Designing a Minibinder Against ComFB from Thiomicrospira

The target is the late competence development protein ComFB from Thiomicrospira, and the binder is a 94-residue minibinder.

Target sequence: MAFDAIQNYYEKLVFDEIVQHYWTHELSEDELEDIACIALNTMSPRYIRHHVDLCFFMSQEERNRMVDEVKIAVAFAYKKVFS

Starting binder sequence: SEERRRLARRLRRLRSALAIIYGLRGRKLVDPDDPDGRESYERLDRIFDEAIRLIEEAVDAGNEEAVLDIYNRMAAASDREEDEYTAKVKARRQ

Predicted starting complex, target first:
Amino acid sequence: MAFDAIQNYYEKLVFDEIVQHYWTHELSEDELEDIACIALNTMSPRYIRHHVDLCFFMSQEERNRMVDEVKIAVAFAYKKVFS
Amino acid sequence: SEERRRLARRLRRLRSALAIIYGLRGRKLVDPDDPDGRESYERLDRIFDEAIRLIEEAVDAGNEEAVLDIYNRMAAASDREEDEYTAKVKARRQ
Repeated sequence: MAFDAIQNYYEKLVFDEIVQHYWTHELSEDELEDIACIALNTMSPRYIRHHVDLCFFMSQEERNRMVDEVKIAVAFAYKKVFS
Repeated sequence: SEERRRLARRLRRLRSALAIIYGLRGRKLVDPDDPDGRESYERLDRIFDEAIRLIEEAVDAGNEEAVLDIYNRMAAASDREEDEYTAKVKARRQ
């Protein structure tokens, strides 16, 4: 597959956030997918090829900002799915 | 009934945990075609397979509270593997 190596790094961060902070909320698979999609669509994607951008272009400060942005996006998505 | 609702919640939690782990497995940050990354890629697969097995066992035993702990151990182990590989790539390119 020509684009198998390309991924939006925010996907990993959204999955991590959902497990770390929403596991006890008893999400169904459909609710999980809806929350993830809404959260991902509220952020500008950060496409990477494998680990290249992590190695050379992403500082710890940038990673921390992305994590903070994801927390906000997932909280918004959760509220939207359950409102 | 109460029992049916508890079973449904348990099955939902298992499916959600597995969906997340399979999603992470498909998004490994190690290039499987890179000779320097091949062992790390294989260790990551084993880390994810072990987490899946442990989560299935925890749910089967009625110990769903252990799922977060299993996930956290998996995430820590997988992050270490990816960090080690990234350091190799960075060193190789300097």

The structures and the effects described here are computed by a prediction model, not measured, and may not reflect real binding.

The first candidate carries three swaps: S16->Q and A19->N, both in the binder's first helix, and D31->S in the loop that follows. Predicted affinity stays about the same, and the working design is unchanged. The starting binder has no confident predicted pose, so its old contacts cannot be compared. In the new model, the Q16 side chain hydrogen-bonds to the backbone of the target's L27, while N19 and S31 only graze the target's E29 and H50. Neither short polar side chain appears to add much grip.

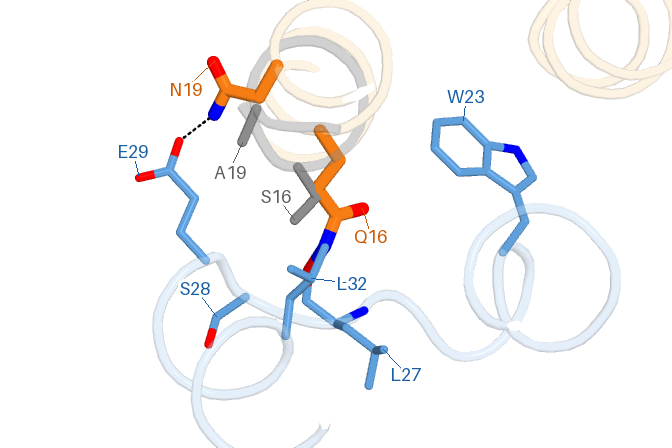
Close-up of S16->Q and A19->N, with the old side chains gray, the new ones orange and target residues including W23, L27 and E29 blue. Here and below, any dashes link polar atoms that lie close in one sampled model; the description keeps to bonds found in a majority of the models.

The next candidate has a single swap, K28->L, in the loop after helix 1. There is essentially no change in predicted affinity, so K28 stays. L28 makes a hydrogen bond to the target's Q7, but through its backbone. The leucine side chain itself has no clear role, which may be why exchanging a charged residue for an apolar one matters so little here.

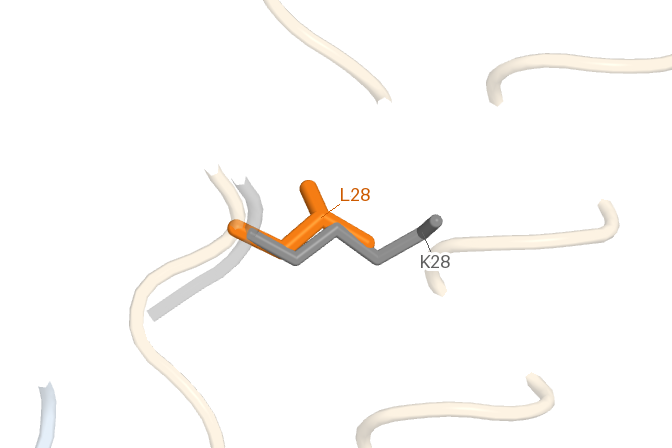
Close-up of K28->L, where no target residue is close enough to be drawn.

Two swaps come together in the following candidate: S16->T in helix 1 and E64->A in helix 3. Predicted affinity is again level with the working design, which keeps S16 and E64. T16 hydrogen-bonds through its side chain to the backbone of the target's L27, as Q16 did. A64 lies at the edge of the target's W23 and touches it only lightly. Threonine and glutamine are both polar, which probably explains why either can fill this role.

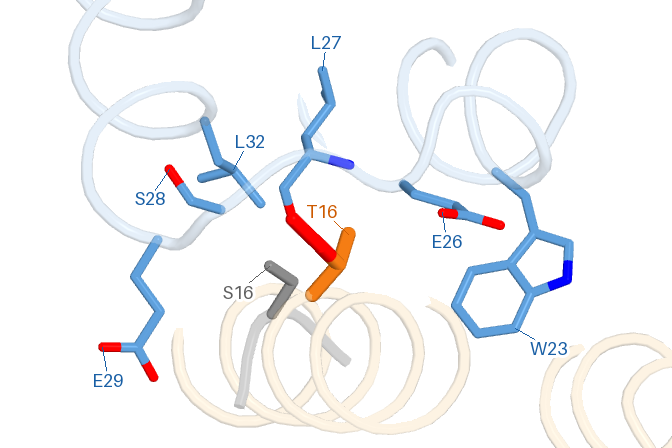
Close-up of S16->T near target residues W23, E26, L27, S28, E29 and L32.

I20->V in helix 1, D36->L in helix 2 and N72->R in helix 3 make up the next candidate. Predicted affinity increases, and all three swaps are carried forward. The binder now has a confident predicted pose. V20 sits against the target's F15 and V19, an apolar residue among apolar neighbors, and R72 hydrogen-bonds to the target's Q20. L36 has no lasting contact with the target. The two contacting residues look like the likelier contributors, but the trio was not separated, so no one swap can claim the gain.

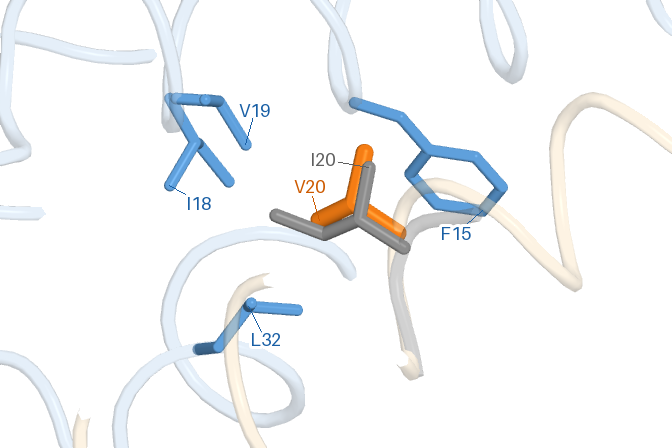
Close-up of I20->V beside target residues F15, I18, V19 and L32.

From this new working design, a candidate changes R13->K in helix 1 and T86->A in helix 3. Predicted affinity increases once more, and both swaps are kept. K13 does what R13 did: it lies against the target's W23 and E26 and forms a salt bridge with E26, since both side chains are positively charged. A86 rests on the target's C55, just as T86 had. Elsewhere, the binder's Y71 gains contact with the target's D16. With the direct contacts so alike, the reason for the gain remains unclear.

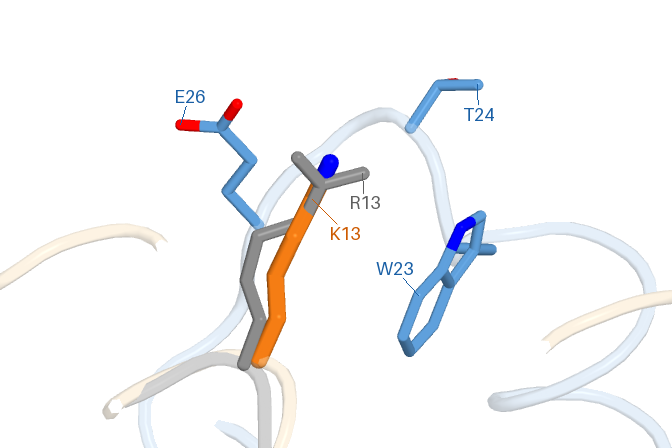
Close-up of R13->K beside target residues W23, T24 and E26.

Another candidate pairs A19->V in helix 1 with L29->G in the loop. Predicted affinity decreases sharply, and neither swap is retained. L29 had been nestled among the target's Y9, H50 and L54; G29 has no side chain to fill that space and merely brushes A5, R49 and H50. The binder's V19 loses the contact A19 had with the target's E29. The whole pose moves, and R27 no longer reaches the target's Q7 and E11. Loss of the apolar leucine side chain may be part of the cause.

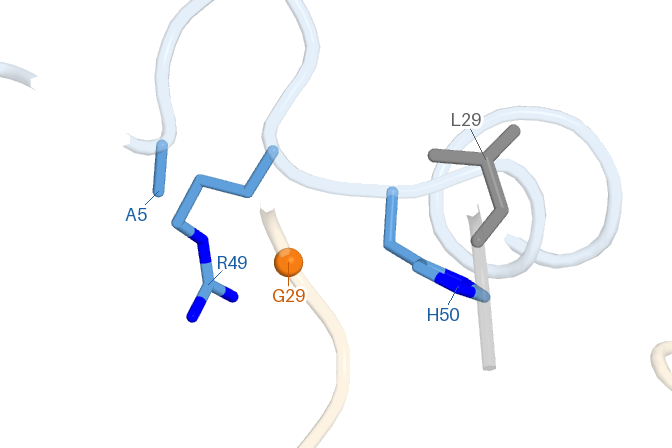
Close-up of L29->G, with the old binder laid onto the new pose and target residues A5, R49 and H50 drawn.

Next come K13->R and A17->P in helix 1, with K28->L in the loop. This time predicted affinity decreases, and the working design stands. K13's salt bridge with the target's E26 disappears; R13 instead hydrogen-bonds to the target's W23 through its backbone. P17 still contacts W23 and adds V19, while L28 only skims H50. S16 no longer bonds to the backbone of L27, and R72 lets go of Q20. The lost polar contacts may outweigh the added contact with W23, although arginine itself paired with E26 at position 13 earlier.

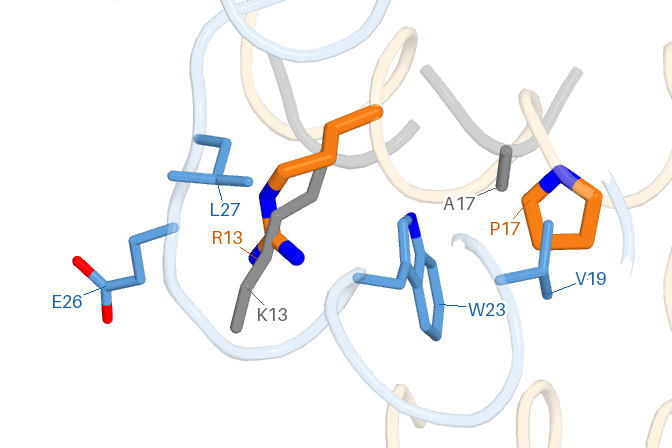
Close-up of K13->R and A17->P near target residues V19, W23, E26 and L27.

The following candidate combines R9->D in helix 1, D31->E in the loop and R72->S in helix 3. Predicted affinity falls by a large margin, and none of the three is adopted. D9 places a negative charge near the target's negative E26, where R9 had been. E31 stays with H50, even hydrogen-bonding to it, but no longer lies against H51. S72 only touches Q20, whereas R72 had hydrogen-bonded to both its side chain and its backbone. Repulsion between like charges at position 9 is a plausible contributor.

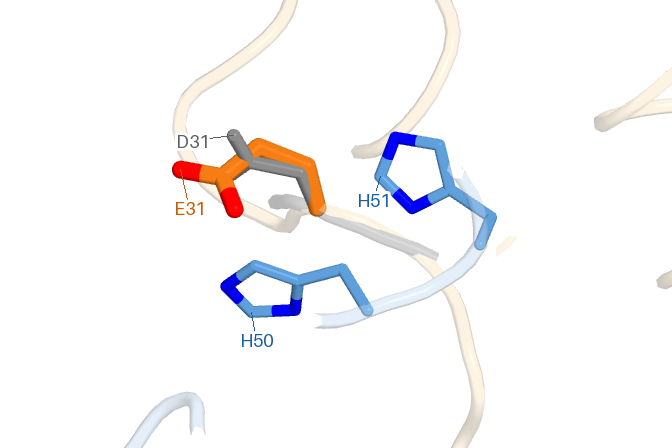
Close-up of D31->E beside target residues H50 and H51.

R27->H in helix 1 is joined by E82->R and R93->P in helix 3. The result is a large decrease in predicted affinity, and the working design stays as it is. R27 had formed a salt bridge with the target's E11 while contacting Q7 and F15; H27 keeps only a hydrogen bond to Q7. E82 had paired with the target's K12, but R82 brings a second positive charge there. P93 gives up R93's contact with the target's F56. Losing two charge pairs at once probably hurts, though the shares cannot be divided.

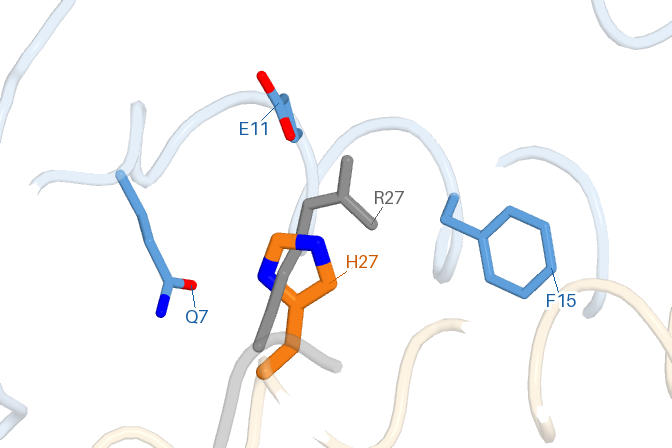
Close-up of R27->H beside target residues Q7, E11 and F15.

A further candidate brings R27->Y in helix 1, D31->E in the loop and D83->K in helix 3. Predicted affinity decreases, and all three swaps are dropped. Y27 and E31 have no lasting contact with the target, so the salt bridge to E11 and the contacts with H50 and H51 are gone. D83 had paired with the binder's own R63; K83 cannot, being positive too. The pose shifts, and K13 loses the target's E26. Tyrosine's lack of positive charge offers a partial explanation for the loss at position 27.

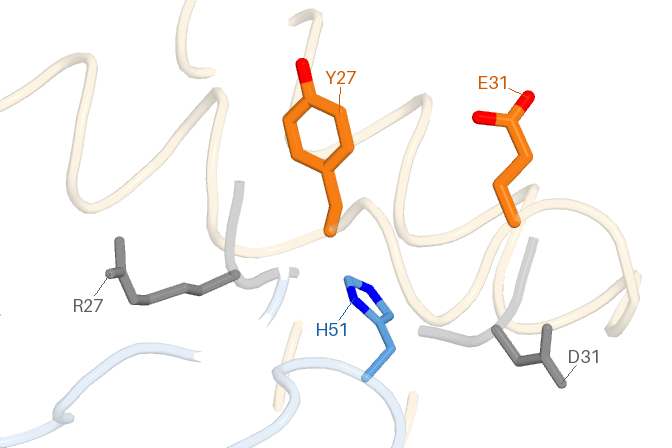
Close-up of R27->Y and D31->E, with the old binder laid onto the new pose and the target's H51 drawn.

A19->V now appears by itself in helix 1. Predicted affinity decreases, and A19 is kept. Because this is the only swap, the loss belongs to it. The binder's V19 still rests against the target's E29, so the local contact does not explain the result. The change shows up nearby: K13 loses its salt bridge with E26, L24 moves off F15, and R27 moves off E11. Valine's greater bulk may disturb how the helix settles.

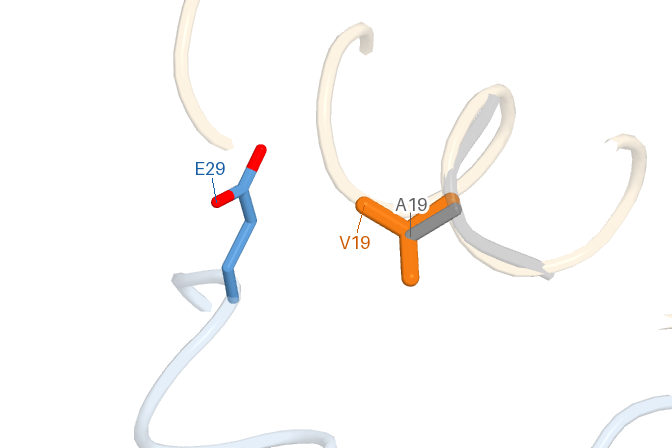
Close-up of A19->V beside the target's E29.

In the next candidate, R27->W in helix 1 accompanies L29->Q and V30->N in the loop. Predicted affinity drops sharply, and the working design does not change. W27 lies against the target's H50 instead of pairing with E11. Q29 barely meets H50, without L29's contacts to Y9 and L54, and N30 makes only a slight contact with H51. The pose shifts, and A17 leaves W23 while L24 leaves F15. Tryptophan is large and aromatic but uncharged, so it cannot replace arginine's pairing with E11.

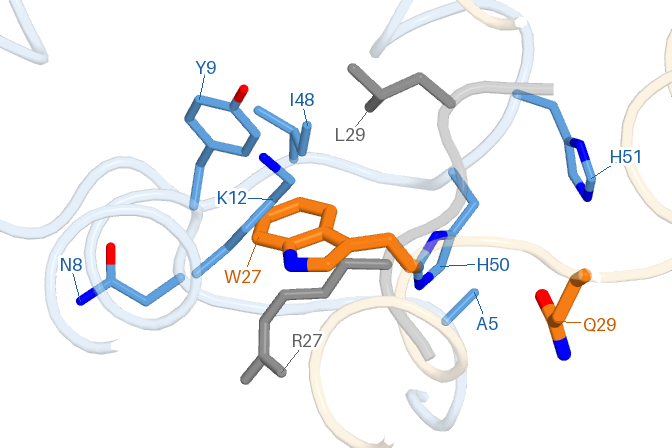
Close-up of R27->W and L29->Q, with the old binder laid onto the new pose and target residues including Y9, K12, H50 and H51 drawn.

Helix 3 takes both swaps in the following candidate, E64->Q and R72->L. Predicted affinity is much lower, and the working design retains E64 and R72. Q64 touches the target's W23 as lightly as E64 did. L72 still lies against Q20, but its apolar side chain cannot hydrogen-bond, which probably contributes to the loss. Y71 also moves away from the target's D16 and Q20, and the salt bridge between E82 and K12 is lost.

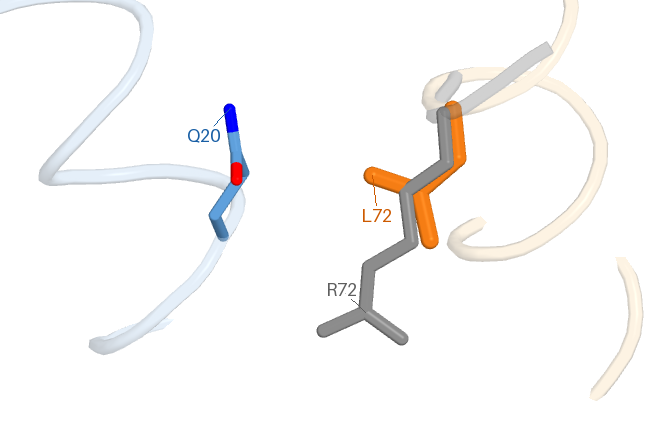
Close-up of R72->L beside the target's Q20.

The next candidate makes one small swap in helix 1, G23->A. Predicted affinity increases, and A23 joins the working design. As the only swap, it accounts for the gain. G23 had hardly touched the target's F15, while A23 rests firmly against it. The added methyl group is small and apolar, a likely match for an aromatic ring.

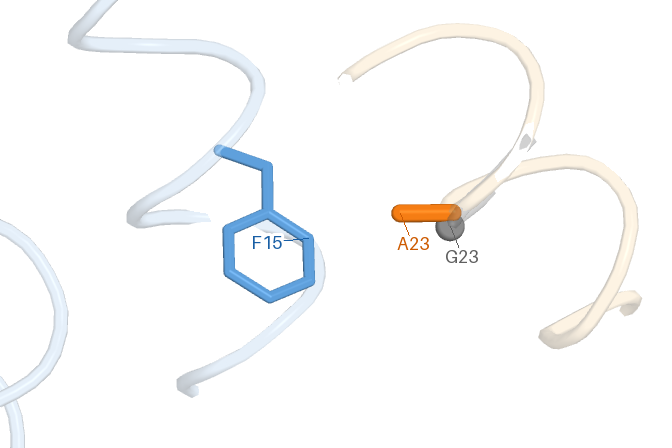
Close-up of G23->A beside the target's F15.

A19->V returns in helix 1, now alongside E82->L in helix 3. Predicted affinity decreases greatly, and both positions keep their earlier residues. The binder's V19 again contacts the target's E29. L82 lies against H51 but cannot pair with K12 as the negative E82 did, a likely part of the problem. R12, R15 and S16 also lose contacts with the target's L27 and E29, while K28 and L29 form new contacts in the loop.

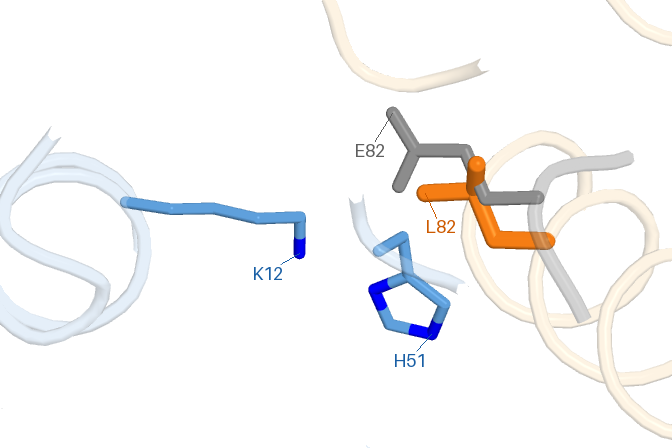
Close-up of E82->L beside target residues K12 and H51.

E82->L is present again in another candidate, this time with V67->I, also in helix 3. There is a large fall in predicted affinity, and neither swap is taken up. In the working design, V67 lies against the target's W23 and E82 pairs with K12. The new model has no confident pose, so its contacts cannot explain the result. Removing the negative charge at position 82 remains a reasonable suspect, since leucine cannot form a salt bridge.

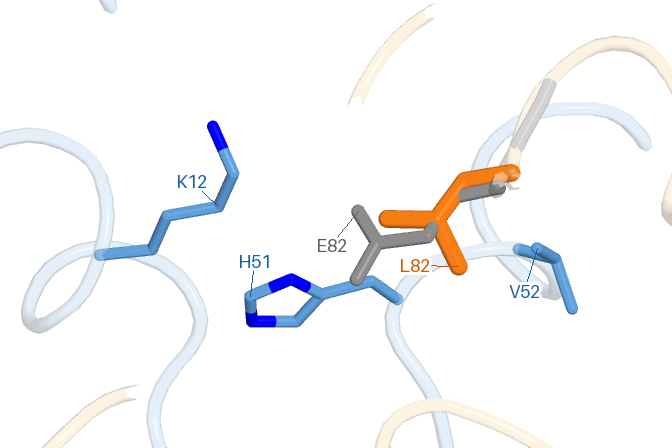
Close-up of E82->L near target residues K12, H51 and V52.

G26->E in helix 1 is combined with V67->I and A75->M in helix 3. Predicted affinity increases, and all three swaps enter the working design. E26 on the binder has no steady target contact. I67 lies against the target's W23 as V67 did. M75, longer than alanine, settles against D16, which A75 had only touched; that extra reach may help. L29 also rearranges, leaving H50 and L54 for I48 and H51 and forming a backbone-to-backbone hydrogen bond with H51. The three effects remain unseparated.

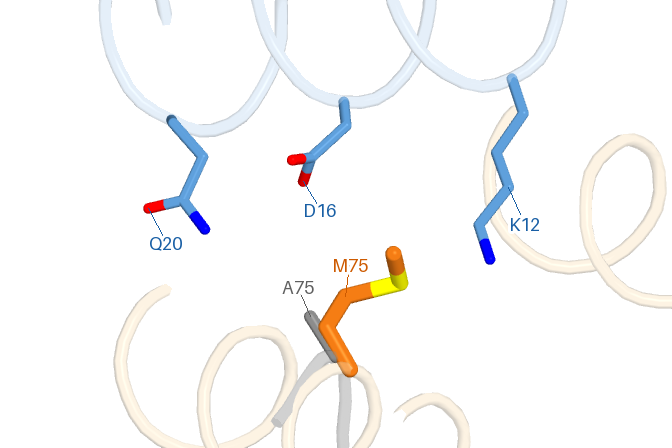
Close-up of A75->M near target residues K12, D16 and Q20.

This working design is the overall best, with a predicted affinity far above that of the starting binder. It carries I20->V, D36->L, N72->R, R13->K, T86->A, G23->A, G26->E, V67->I and A75->M.

Final binder sequence: SEERRRLARRLRKLRSALAVIYALRERKLVDPDDPLGRESYERLDRIFDEAIRLIEEAVDAGNEEAILDIYRRMMAASDREEDEYAAKVKARRQ

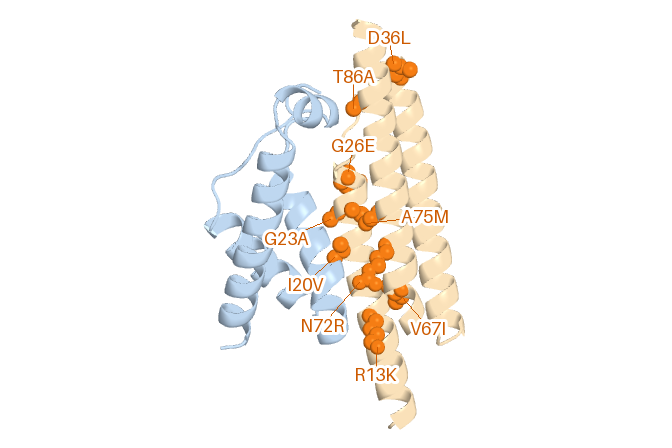
The whole final complex, with the target pale blue, the binder pale orange and the side chains that differ from the start shown as orange spheres.

The predictions favor a binder that lays two helices on this target, each combining apolar contacts with well-placed charges. On helix 1, positions 20, 23 and 24 meet the target's F15 and call for apolar side chains; alanine at 23 is the clearest case, because it was tested alone. A17 faces W23. Position 19 favors alanine over valine, also on the evidence of a single swap. Positive residues at 9 and 13 suit the target's negative E26, and R27 suits E11. Histidine, tyrosine and tryptophan at 27 all accompany losses, though always with other swaps.

In the loop, leucine at 29 fits among Y9, I48 and H51, while glycine and glutamine there both appear in much weaker candidates. On helix 3, I67 and L68 cover W23, and Y85, A86 and V89 lie along V52. R72 hydrogen-bonds to Q20, a role that serine and leucine do not fill. D79 and E82 both pair with K12, so a negative charge is favored at 82; arginine and leucine there coincide with large losses, again in combinations.

Some positions look more forgiving. Serine, threonine and glutamine at 16 can all hydrogen-bond to the backbone of L27, and K28->L alone changes little, although these swaps were tried on the start, before it had a confident pose. What the predictions advise against is placing like charges near E26 or K12, trading R27 for an uncharged aromatic, stripping the apolar side chain from 29, and adding bulk at 19.